Client: What is the target, and where does the nanobody sit?

Target: MLEVTVLRPYAQFPDETVIAYSDIREDQTVEIAIERPRDWGFDSARCLMPAYRWFDIDGFSDKDLAGFELFLRNNAPLIFEFANDPNSGWRAA

Starting nanobody: EVQLVESGGGLVQPGGSLTLSCAASGSILNIPNMAWYRQAPGKKRELVAGILFGVVKYYADSVKGRFTISRDNAKNSVYLQMNSLRAEDTAVYYCAVIPSGRGRPGHWGQGTLVTVSS

The two are predicted to dock like this:
Amino acid sequence: MLEVTVLRPYAQFPDETVIAYSDIREDQTVEIAIERPRDWGFDSARCLMPAYRWFDIDGFSDKDLAGFELFLRNNAPLIFEFANDPNSGWRAA
Amino acid sequence: EVQLVESGGGLVQPGGSLTLSCAASGSILNIPNMAWYRQAPGKKRELVAGILFGVVKYYADSVKGRFTISRDNAKNSVYLQMNSLRAEDTAVYYCAVIPSGRGRPGHWGQGTLVTVSS
Repeated sequence: MLEVTVLRPYAQFPDETVIAYSDIREDQTVEIAIERPRDWGFDSARCLMPAYRWFDIDGFSDKDLAGFELFLRNNAPLIFEFANDPNSGWRAA
Repeated sequence: EVQLVESGGGLVQPGGSLTLSCAASGSILNIPNMAWYRQAPGKKRELVAGILFGVVKYYADSVKGRFTISRDNAKNSVYLQMNSLRAEDTAVYYCAVIPSGRGRPGHWGQGTLVTVSS
């Protein structure tokens, strides 16, 4: 089953970790993707906001996720603002 | 789904350049995460360069400043420009699709051999 979720970059950290967000969904949720480069590929995780339910976790520790969750909570108003705006961020036409 | 075919490999002298191409069998507009990997004899396959979320470029430290990844949606292709090649760049190079939420490639091409030697 192939599901295509359009994700737009929100932030890139000094270690090149990228956090991206989806459009707002009808149930008022936003899906977050986090990718951190490694020599073999990427550490990867998904998080559903506003529940902060983490899933599809590969390579991140609990400490990593706690730090990312704090970041997401602190940025939630802006993330939701961007997710509600079809013209925000790097969205291609 | 999409099939990937790498090309452009060959024998080149140290300091030389090559452009690798990855032709997709279909549209790559809906494939946001693509990468180049390489595998030298006796070594593990390693990430060389990637495009994440369609736009964010990543390079391994060993190739930064020498290699450039790009994609051309009209030609359904991804490229790796390799400049200032060194003997340690000798490897089979693979184009890959990385599924969102997996962190590792789900699909690869057959590979193209790059040999850097005098």

Consultant: It is a DUF2442 domain-containing protein from Actinomycetota. The modelled site spans several strands and a loop carrying Trp40 and Phe42. Structures and outcomes alike come from computational prediction, not measurement. Numbering is sequential along each chain, not an antibody scheme.

Client: What do F53V and G54S do in CDR2?

Consultant: They are predicted to diminish binding greatly. Binder Phe53 covers a largely hydrophobic target patch around Leu7, Val18 and Ala20, while Gly54 has no stable partner. The variant cannot be placed reliably, so its contacts are unknown.

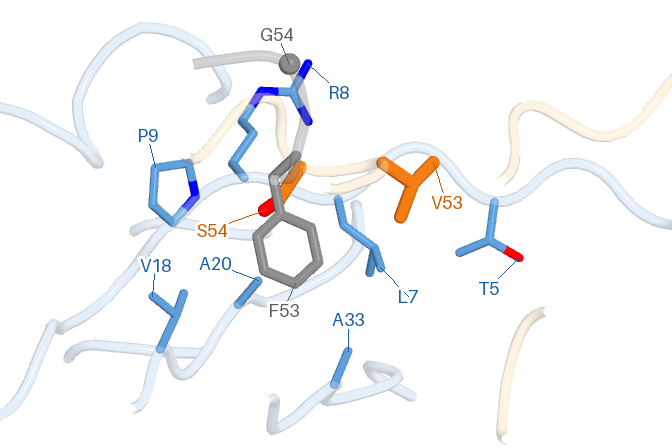
F53V and G54S near target Leu7, Pro9 and Val18, with old side chains gray, new ones orange and target residues blue. Dashes in these pictures mark polar contacts in a single prediction; the text counts only contacts that most of the models share.

Client: And G54S with G103S, in CDR3?

Consultant: Predicted binding is reduced. Binder Ser103 keeps glycine's backbone hydrogen bond to target Phe42 and adds a bond to Asp58, but Ser54 finds no partner. Contacts with target Pro9 and Trp90 are lost nearby, perhaps outweighing the gain.

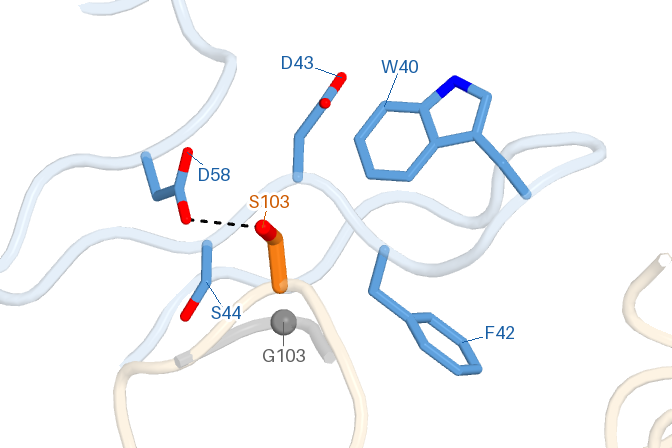
G103S beside target Trp40, Phe42 and Asp58.

Client: What about P99L, S100R and G103S, all in CDR3?

Consultant: These are expected to enhance affinity, giving the best design so far. Binder Arg100 trades serine's hydrogen bond to target Arg46 for a salt bridge with Asp56, despite Arg46's nearby positive charge. Binder Ser103 bonds to target Asp58, binder Asn33 gains a bond to target Glu35, and Leu99 makes no lasting contact. The polar links plausibly help, though no substitution is isolated.

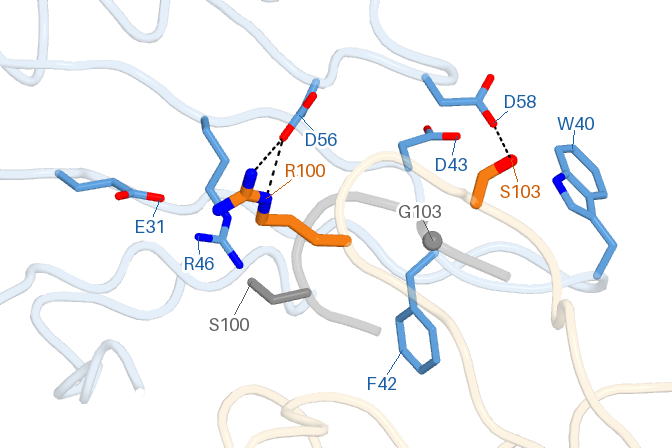
G103S and S100R with target Arg46, Asp56 and Asp58.

Client: From there, N30R in CDR1, with R100E and S103L?

Consultant: Predicted binding falls sharply, and no dependable complex emerges. Binder Asn30 only grazes the target. Glutamate probably repels target Asp56, and leucine lacks serine's hydroxyl for bonding to Asp58.

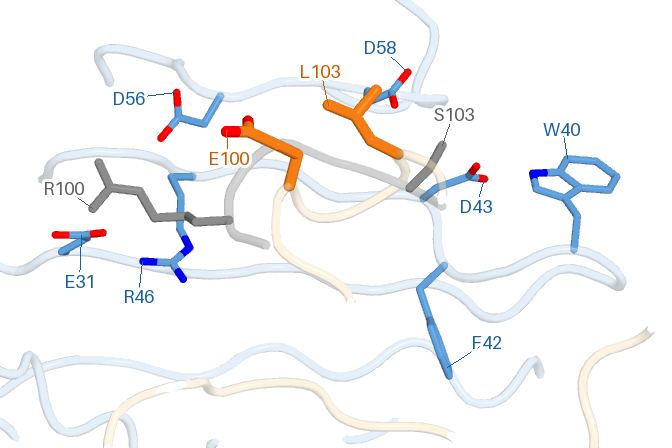
S103L and R100E, laid onto the earlier pose, near target Asp56 and Asp58.

Client: How about G50Y, S103N and R104W?

Consultant: They are expected to reduce affinity greatly, leaving the placement uncertain. Binder Gly50, in CDR2, lies just against target Phe42, while Ser103 and Arg104 meet target Asp58 and Trp40. Larger side chains may crowd this region.

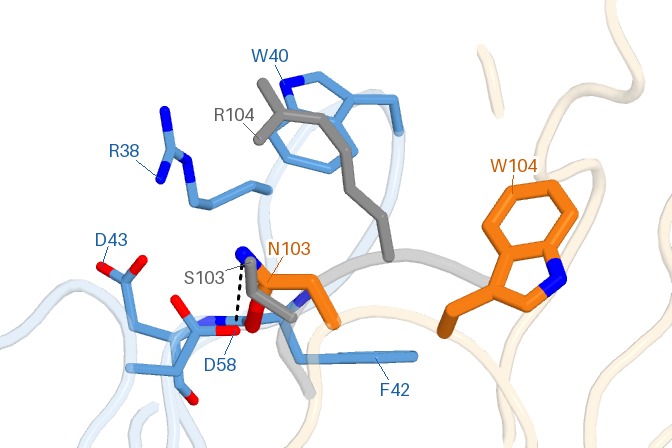
S103N and R104W near target Trp40, Phe42 and Asp58.

Client: What does V55G do alone?

Consultant: It is predicted to diminish binding severely. Binder Val55, in CDR2, rests against target Pro9; glycine gives up that hydrophobic contact and may loosen the loop.

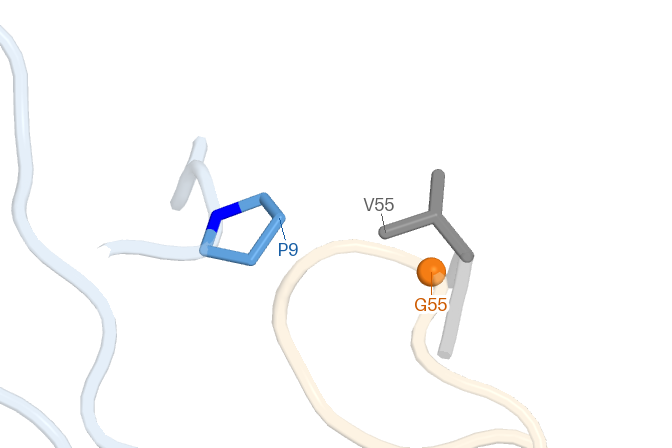
V55G beside target Pro9.

Client: And F53S, R100Q and G101S?

Consultant: Predicted binding is much reduced, with no trustworthy arrangement. Serine is probably too small and polar for the target's Leu7 patch, and glutamine cannot keep the salt bridge to Asp56. Binder Gly101 has only glancing contacts beforehand.

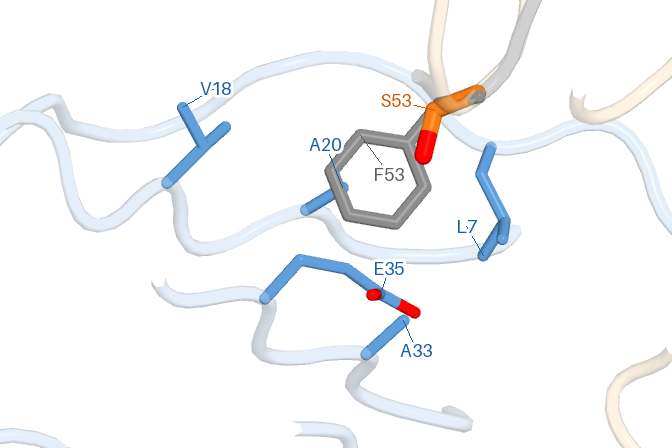
F53S, laid onto the earlier pose, near target Leu7, Val18 and Ala20.

Client: What about F53V together with V55G?

Consultant: The pair is predicted to boost binding and is carried forward. Binder Val53 keeps phenylalanine's contacts and adds a backbone hydrogen bond to target Glu35, while Gly55 again loses target Pro9. Only Val53 separates this design from V55G alone, so it suits the Gly55 background. Perhaps a smaller side chain lets the more flexible loop settle differently.

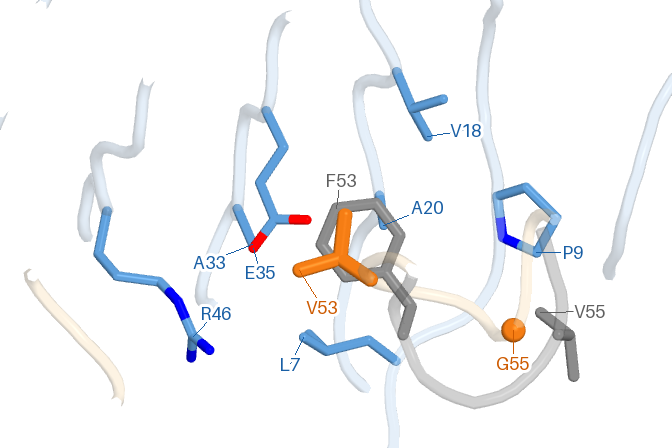
F53V and V55G with target Leu7, Pro9 and Glu35.

Client: Next, L29Y, V56W and Y58W?

Consultant: Predicted binding is essentially unchanged, so they are not kept. In CDR2, Trp56 extends valine's reach to target Ala11 and Gln12, and Trp58 adds a hydrogen bond to target Glu16. In CDR1, Tyr29 loses leucine's contact with target Leu2. Gains and losses may cancel.

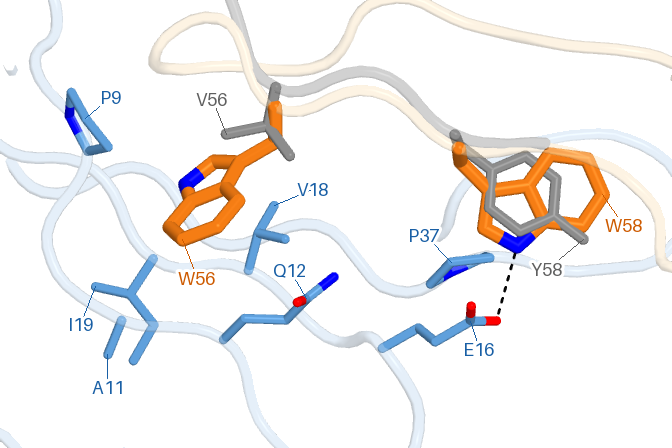
V56W and Y58W near target Pro9, Gln12 and Glu16.

Client: What happens with P105A in CDR3?

Consultant: It is expected to reduce affinity markedly. Proline only brushes target Trp40, but with alanine both that contact and the hydrogen bond from binder Tyr37 to Trp40's backbone disappear. Proline's rigidity may organize this corner of the interface.

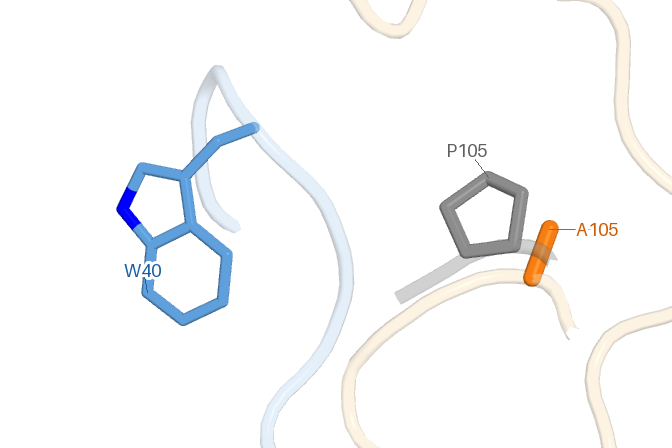
P105A beside target Trp40.

Client: And G54A?

Consultant: Predicted binding stays about level, and glycine is retained. Alanine sits against target Leu7, Arg8 and Pro9, which glycine only skims, but the added contact brings no evident benefit.

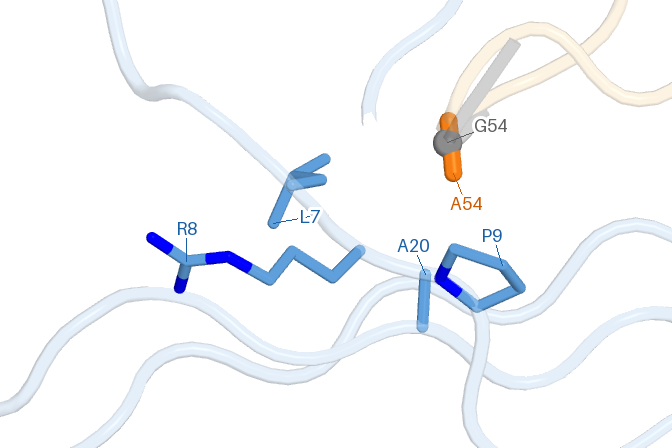
G54A with target Leu7, Arg8 and Pro9.

Client: What about L29F?

Consultant: Expected affinity is about the same, so leucine stays. Phenylalanine exchanges contact with target Leu2 for light touches on Met1 and Val4, suggesting a tolerant edge of the interface.

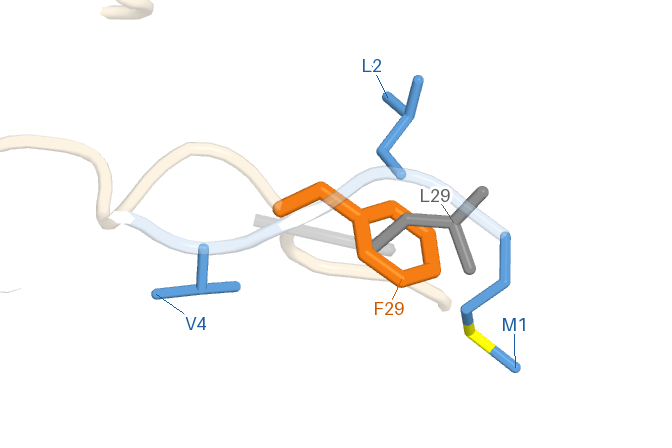
L29F near target Met1, Leu2 and Val4.

Client: How do N33R, G54Y and G101H fare?

Consultant: They are predicted to diminish binding greatly, and the nanobody has no settled position. Arginine replaces the binder asparagine that bonds to target Glu35, while rings replace two glycines lying close to the target. Crowding is plausible, but the cause is unresolved.

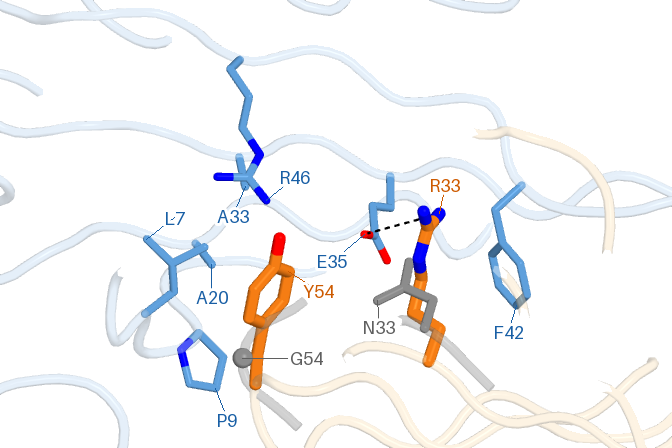
G54Y and N33R near target Leu7, Pro9 and Glu35.

Client: What if V53F, R100S and S103G restore those starting residues?

Consultant: Predicted binding drops steeply, without a reliable complex. The side chains that engage target Asp56 and Asp58 are gone, and binder Phe53 is again paired with Gly55, a combination that fares poorly in the V55G design. Both could contribute.

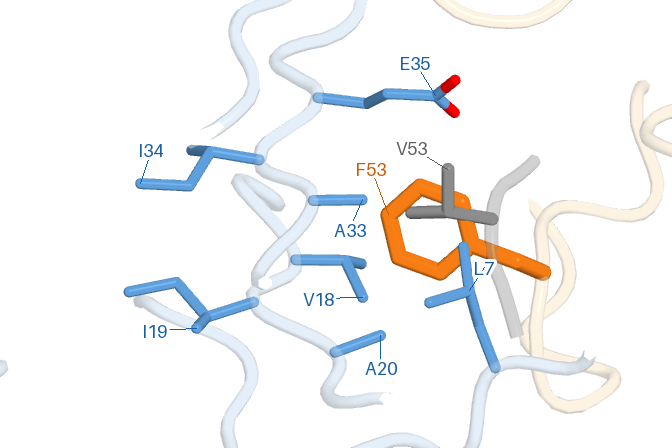
V53F among target Leu7, Val18, Ala20 and Glu35.

Client: And G54S by itself?

Consultant: Predicted binding is improved, making this the best design so far. Binder Ser54 lies against target Leu7 and Pro9 more fully than glycine does. Binder Leu52 takes over target Val18 from Val53, which also leaves target Ala20 and Ala33. The contacts do not explain serine's advantage over alanine. Earlier designs with Ser54 lose ground, so its value probably depends on neighbors such as Gly55.

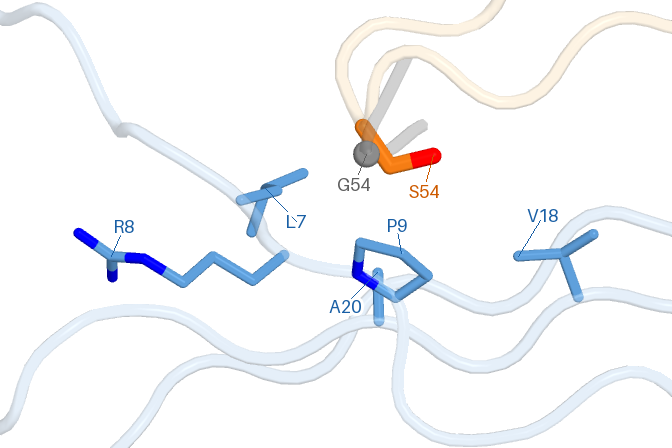
G54S with target Leu7, Pro9 and Val18.

Client: What about L52K, Y58R and R100T?

Consultant: They are expected to reduce affinity drastically, with no clear docking. Binder Leu52 and Tyr58 both contact target Phe42, where charged replacements probably fit poorly, and threonine cannot form a salt bridge with target Asp56.

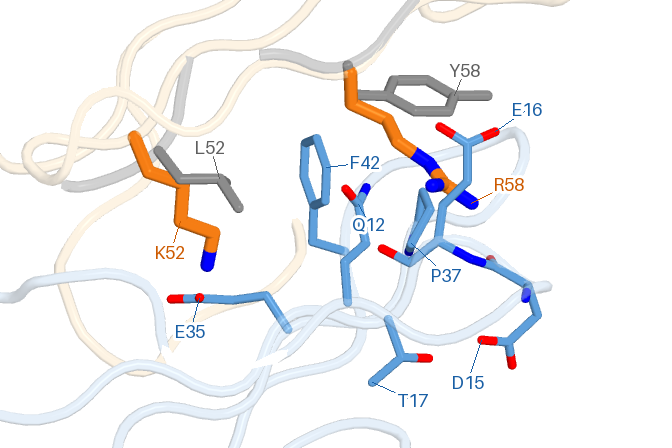
Y58R and L52K, laid onto the earlier pose, near target Glu16, Glu35 and Phe42.

Client: And N30Y with R104N?

Consultant: Predicted binding is far weaker, and the new contacts cannot be read with confidence. Binder Asn30 scarcely reaches target Glu3 and Val4, whereas Arg104 leans on target Trp40. Either added bulk or the loss of arginine's long side chain could be responsible.

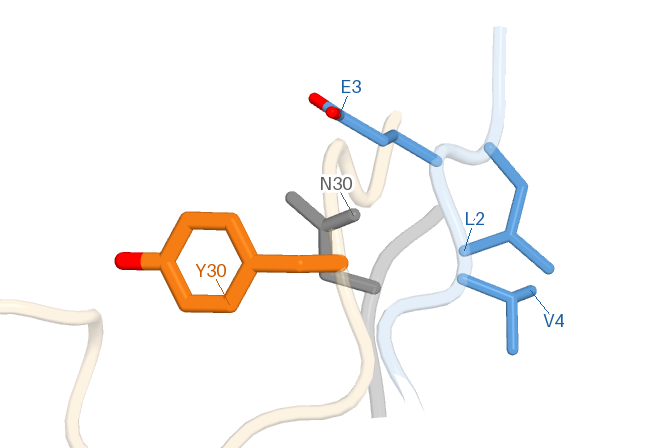
N30Y near target Leu2, Glu3 and Val4.

Client: Which design is best overall?

Consultant: The one carrying F53V, G54S, V55G, P99L, S100R and G103S. Its predicted binding is greatly improved over the start, and its interface is modelled with confidence.

Final nanobody: EVQLVESGGGLVQPGGSLTLSCAASGSILNIPNMAWYRQAPGKKRELVAGILVSGVKYYADSVKGRFTISRDNAKNSVYLQMNSLRAEDTAVYYCAVILRGRSRPGHWGQGTLVTVSS

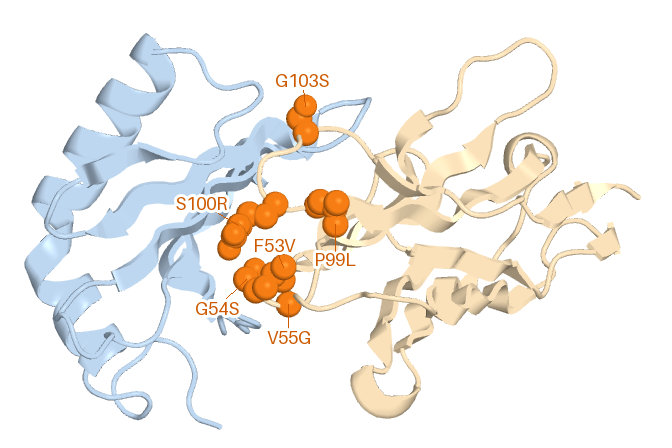
The final complex, with the target pale blue, the binder pale orange and side chains that differ from the start as orange spheres.

Client: So what does this target want from a binder?

Consultant: The predictions favor hydrophobic side chains around target Phe42, supplied by binder Leu47, Leu52, Tyr58 and Ile98. Binder Tyr37 and Arg104 hold target Trp40, apparently supported by Pro105. The target's acids take complementary partners: binder Arg100 for Asp56, Ser103 for Asp58, Asn33 for Glu35 and Lys64 for Glu16. Over target Leu7, Pro9 and Val18, a compact CDR2 of Val53, Ser54, Gly55 and Val56 is favored as a combination.

The predictions argue against alanine at binder position 105 and against pairing Phe53 with Gly55. Less certainly, because those substitutions come in groups, they disfavor charge at 52 and 58, removal of the positive charge at 100 or 104, and bulky side chains at 50, 54, 101 and 103.